Substitutions in a nanobody modelled against an Acinetobacter baumannii repeat protein

An aspartate near the start of a helix, two places along from a glutamate, gives a distinctly acidic character to the site considered here. The site spans short helices and connecting loops of the target, a tetratricopeptide repeat protein from Acinetobacter baumannii. The binder is a 125-residue nanobody (VHH). All structures and outcomes below are computed by structure prediction, and no binding has been measured.

Target sequence: AQNYEQAFEWYSRAAEQGYPPAEYNLAHLYKKGHGVAQSDEQALKWYTNAAEHNESDAQYNLAQMYLNGEGTPKNLQLAKKWFQQAADAGDVDAKPS

Starting nanobody: EVQLVESGGGLVQPGGSLRLSCAASGVTDSTYRMGWFRQAPGKGREFVATHYVRGGEQRTNYADSVKGRFTISRDNAGNSVYLQMNSLRAEDTAVYYCLFKSWSEPDGLFIEHYWGQGTQVTVSS

Structure prediction before any mutation:
């Protein structure tokens, strides 16, 4: 079974060192409230860090957060920007919206 | 732990072809992507091609610089990926790395990256 508290500890350590998969995973833990209190604001922060480090799944999720106003006011221009960057990074699941 | 072995690199003349292979072992997750990146001397690692299957549908994507010349494919067992490189140019000279990207948590939402050792491709007349 998944131990989310251990996952939060491990990904927090790696994310603080700038490792993009860990930044994404930490953002996901915050987004879902797994092993840590749910926080759209913290999820936005860590998805942004990962997105700026070219993690394409983070770019897609960040775009969705701007599209839906999660942890930030809605911003369709930023949503389009990040969707496009996810597509350009070769993630075929990321589509311009 | 996932381990990747690339092969198929070498020296080729411009206009020539090579086929790269990447075999994955230690795969325990059911959801993953495999792809190719490359790194020329003095430059960062750049995306080349990616392949995965979702809902029975194969999906591929290519960097603009290789579209129409490179084709990524995967064997039926699913643990090997290939890169057919045609019409090679000097600018394709690089170390080519296989990337295995998995979603390793039970709900499929956490990602991990695994890189191969790289295989050298040199395009020189």

Residues are numbered sequentially along each chain, not by an antibody convention. Each design carries substitutions in the binder and is compared with the template, the best design up to that point. The first template is the starting nanobody, which the prediction cannot place on the target with confidence.

Design 1, L109I/I111R in CDR3, is inferior to the template by the score. It changes the branching of one aliphatic side chain and replaces another with a charged one. Neither design docks reliably, so contacts cannot explain the difference.

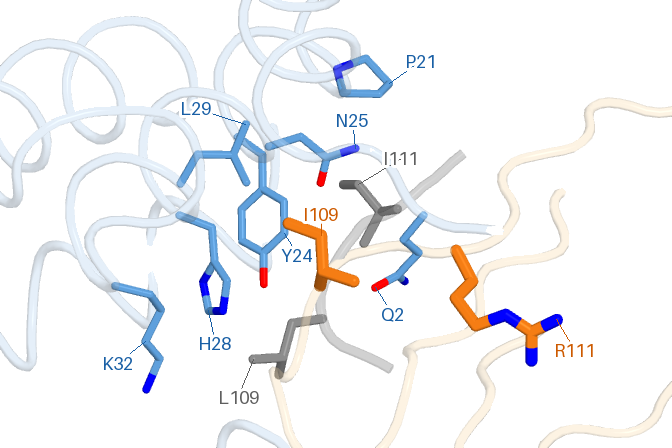
L109I/I111R near target Y24, N25, H28 and L29, with old side chains in gray, new ones in orange and target residues in blue. Only one of the repeated predictions is pictured each time, with dashes for its possible hydrogen bonds; the discussion ignores those that don't recur across predictions.

Y52L/D107E/F110Y, design 2, is also inferior. CDR2 loses an aromatic ring, while CDR3 gains a longer acid and a hydroxyl group. The binder's position remains uncertain.

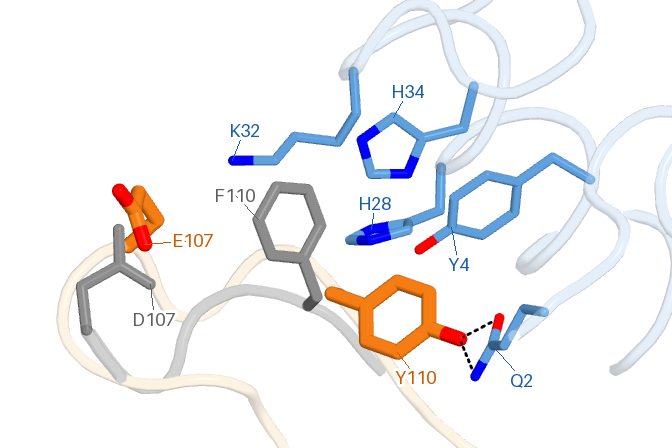
F110Y and D107E near target Y4, H28 and H34, with the old binder superposed on the new pose.

With L109I/I111V, design 3 scores below the template. Both CDR3 positions stay hydrophobic, but these conservative changes yield no dependable interface.

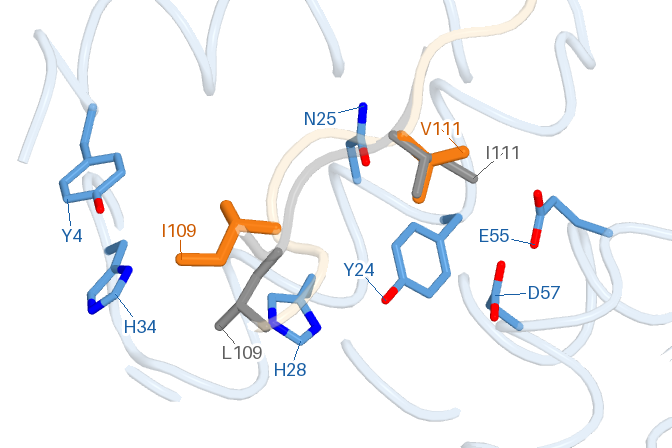
L109I/I111V near target Y24, N25 and H28.

P106L alone makes design 4 inferior by the score. Removing proline may loosen CDR3, although there is no settled complex in which to check this.

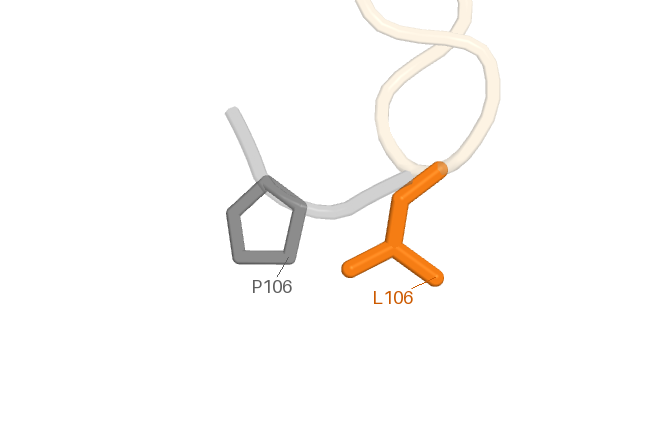
P106L, with the old binder superposed on the new pose and no target residue close enough to draw.

Design 5, K101T/L109R, is likewise inferior. It removes a positive charge from one CDR3 position and puts one in place of a leucine at another. Docking is still unresolved, and the starting nanobody remains the template.

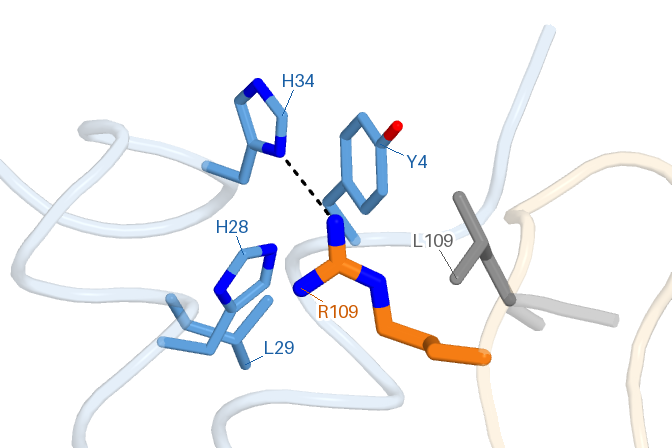
L109R near target Y4, H28 and L29, with the old binder superposed on the new pose.

F110L makes design 6 superior by the score, and it becomes the template. The binder now takes a defined position, with L110 resting against target P21 and Y24 and hydrogen bonding through its backbone to N25. Leucine plausibly fits this helical surface better than a rigid phenyl ring, letting the backbone approach. Nearby, binder L109 lies against target N25, H28 and L29, while binder K101 forms salt bridges with target E55 and D57.

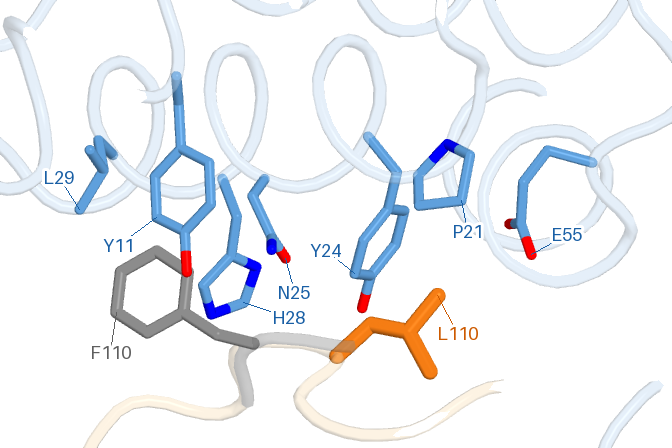
F110L near target P21, Y24 and N25.

Design 7, R33F/R54N/L109S, is far inferior and no longer docks convincingly. In the template, R33 of CDR1 only grazes the target, but R54 of CDR2 pairs with target D93 and L109 covers part of a helix. Asparagine lacks the charge and serine the nonpolar bulk for those roles, though their effects cannot be separated.

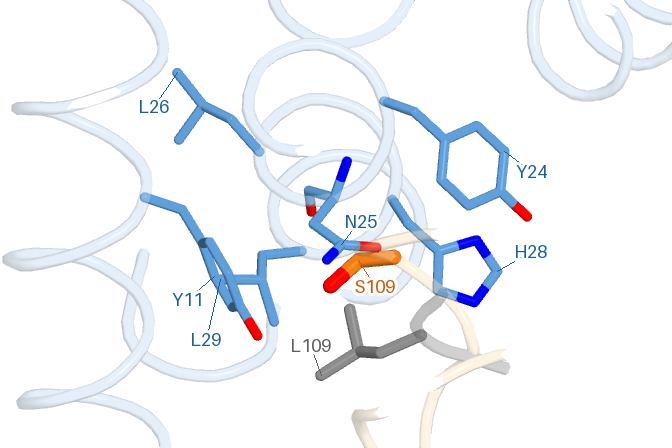
L109S near target N25, H28 and L29, with the variant superposed on the template's pose.

The score for design 8, R33T/K101R/D107S, is also far inferior, and the defined pose disappears. Besides its salt bridges, K101 hydrogen bonds to target S56 in the template, and D107 lies against target Y4 with a backbone hydrogen bond to H28. Arginine keeps the charge at 101, but its broad tip may not fit there. The other two substitutions could equally be responsible.

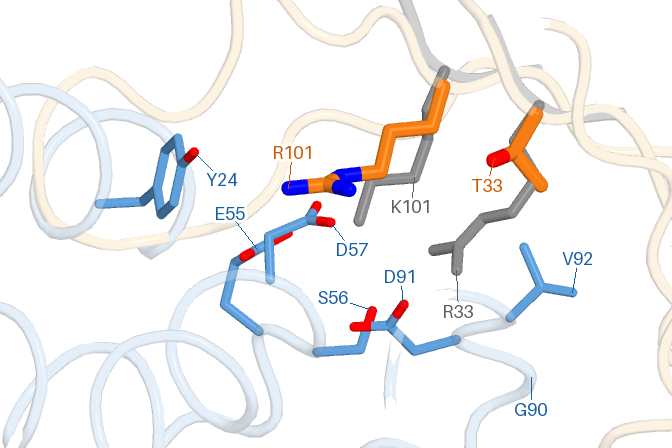
K101R and R33T near target E55, S56, D57 and G90, with the variant superposed on the template's pose.

Y52N/R54Y/L110Y leaves design 9 far inferior, with no reliable placement. Y52 only brushes target V92 in the template, so the likelier causes are the loss of the R54 charge facing D93 and the return of a ring at 110.

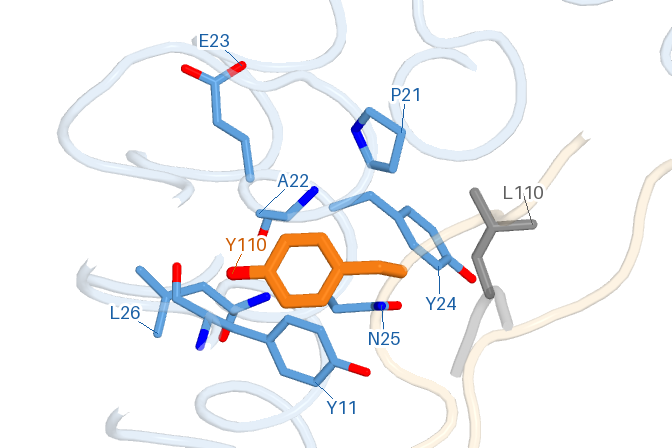
L110Y near target P21, Y24 and N25, with the variant superposed on the template's pose.

Design 10, D107N/L110I, falls far below the template by the score. Although both changes are chemically modest, the docking is lost. Isoleucine branches next to the backbone and might disturb the hydrogen bond to target N25, while asparagine removes the charge beside target Y4. Either could matter.

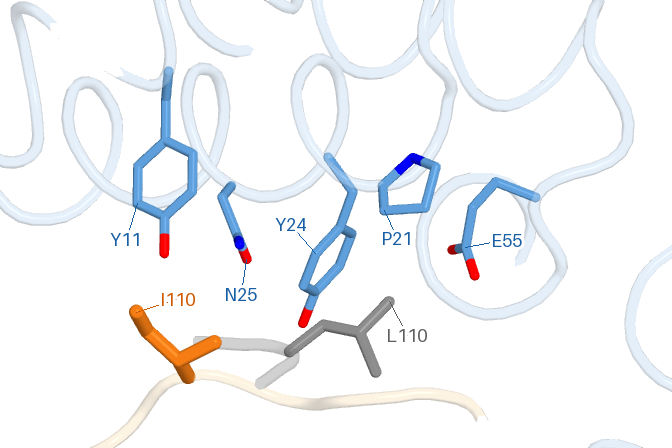
L110I near target P21, Y24 and N25, with the variant superposed on the template's pose.

Design 11, Y52I/R59F in CDR2, is about level with the template and is not carried forward. I52 sits against target V92 more fully than tyrosine does, as suits two aliphatic groups, but F59 gives up the contact that R59 makes with the same valine. Gain and loss may cancel.

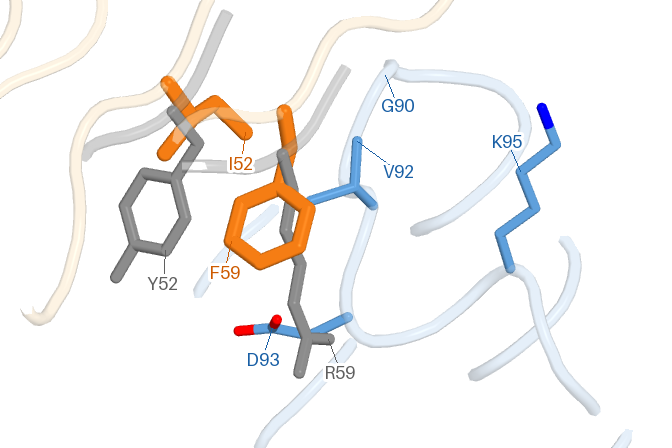
Y52I/R59F near target V92 and D93.

R33G/Y52V/R54K, design 12, leaves the score essentially unchanged, and the template stays. G33 makes no lasting contact, V52 meets target V92, and K54 preserves the salt bridge to D93. The binder shifts, so that its Y32 hydrogen bonds to target D57 and its P106 reaches target Q2. In exchange, D107 loses its backbone bond to H28, and L109 leaves N25 and L29.

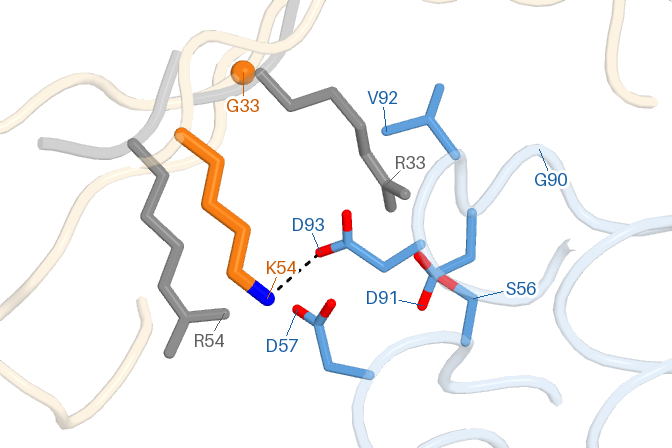
R54K and R33G near target D57, G90 and D93.

With R59K/P106R, design 13 is far inferior and cannot be placed with confidence. In the template, R59 touches target V92 and P106 has no persistent contact. Since design 11 tolerates losing R59, a change in CDR3 shape without its proline is a reasonable but unproven explanation.

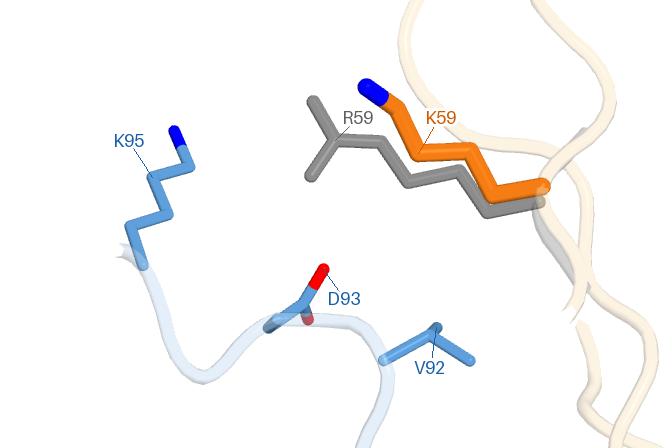
R59K near target V92, D93 and K95, with the variant superposed on the template's pose.

Design 14, R33I/R54T/L110F, is far inferior by the score, again without dependable docking. It removes the charge that pairs with target D93 and restores phenylalanine where leucine meets P21 and Y24. In light of design 6, that reversal may be enough to explain the result.

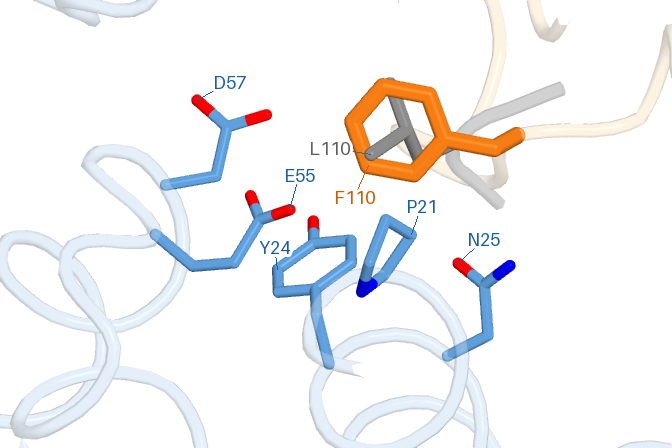
L110F near target P21, Y24 and N25.

R33F/W103Y makes design 15 superior, and it replaces the template. In CDR3, W103 simply lies against target D57, whereas Y103 keeps that contact and adds a hydrogen bond, for which a tyrosine hydroxyl and a carboxylate are well matched. F33 lightly touches target G90, and binder T50 gains a hydrogen bond to the G90 backbone. Neither substitution is tested alone, but F33 is evidently tolerated here, unlike the combination containing it in design 7.

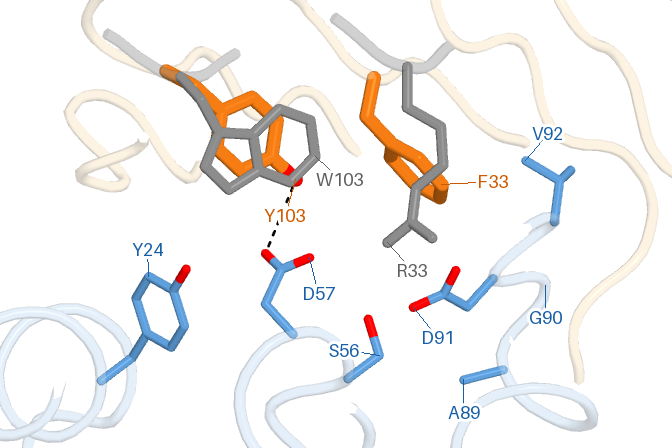
R33F/W103Y near target D57 and G90.

Design 16, Y52R/R54K/H113R, is superior by the score and becomes the template. Position 54 has no stable contact by this stage, with either side chain, and neither does Y52. The new R52 lies along target V92 and forms a salt bridge with D93. In CDR3, R113 retains the histidine's contact with target P21 and adds a salt bridge to E55, while F33 settles onto G90. Both arginines offer a long stem for packing and a charged tip for a neighbouring acid, which probably accounts for the gain.

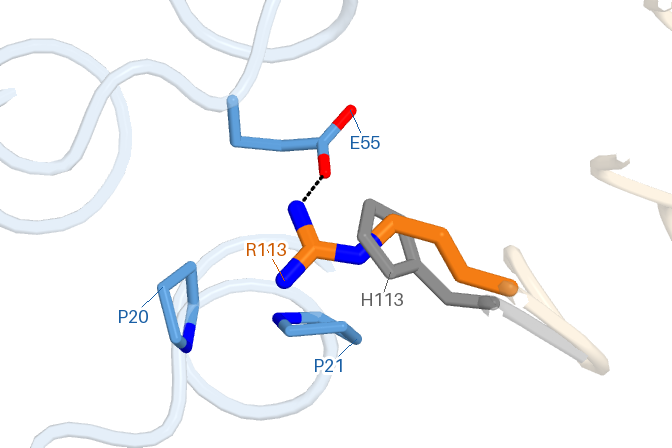
H113R near target P20, P21 and E55.

Design 17, T31N/E112F, is superior by the score, and both substitutions are kept. Neither position, in CDR1 and CDR3 respectively, contacts the target consistently before or after, and R52 loses its salt bridge to D93. The contacts therefore do not explain the improvement. Removing a negative charge from a binder facing an acidic surface is one possibility.

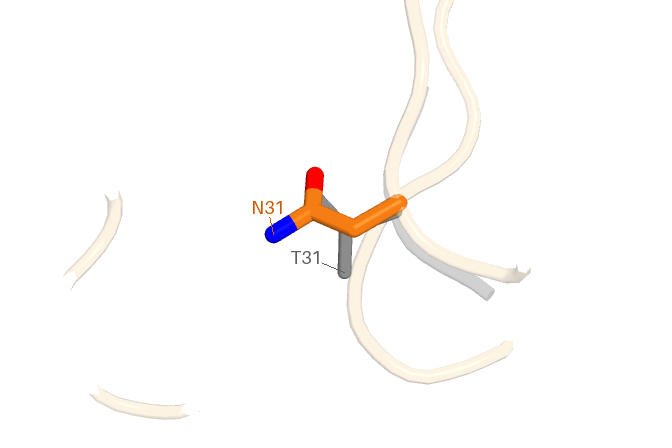
T31N, with no target residue close enough to draw.

Design 17 is the best overall and is far superior to the start by the score, although its predicted interface is only moderately confident. It carries T31N/R33F/Y52R/R54K/W103Y/F110L/E112F/H113R.

Final nanobody: EVQLVESGGGLVQPGGSLRLSCAASGVTDSNYFMGWFRQAPGKGREFVATHRVKGGEQRTNYADSVKGRFTISRDNAGNSVYLQMNSLRAEDTAVYYCLFKSYSEPDGLLIFRYWGQGTQVTVSS

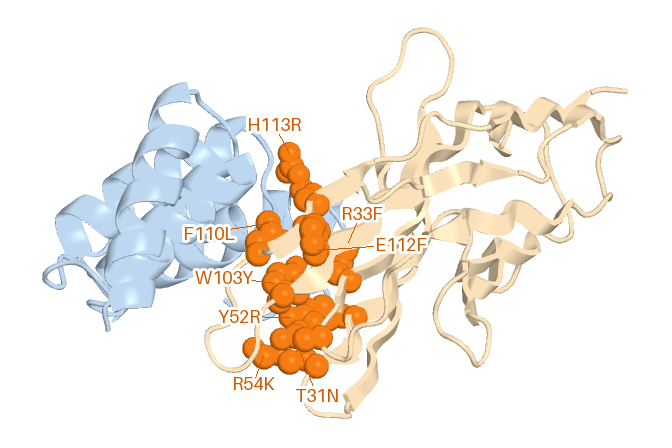
The final complex, with the target in pale blue, the binder in pale orange and side chains that differ from the start as orange spheres.

The predictions favor a binder that covers three parts of this target. On the helical face, they favor leucine at binder 110 against target P21 and Y24, with a backbone hydrogen bond to N25, the only gain traced to a single substitution. Binder L109 covers target N25, H28 and L29, and binder D107 hydrogen bonds to Y4 and, through its backbone, to H28.

At target E55, S56 and D57, the predictions favor positive charges and hydrogen bond donors, supplied by binder K101, R113 and Y103. Around target D88 to D93, they favor nonpolar contact with a positive charge nearby. Framework F47 covers target D88, A89 and G90, binder T50 bonds to the G90 backbone, and binder R52 and R59 both lie against V92. R59 supplies the final salt bridge to D93, whose partner varies between designs.

The predictions disfavor phenylalanine at binder 110 and replacing P106 with leucine. Tyrosine or isoleucine at 110 and changes to K101, D107 or L109 also appear only in inferior designs, but always with other substitutions, so the case for avoiding each is less certain.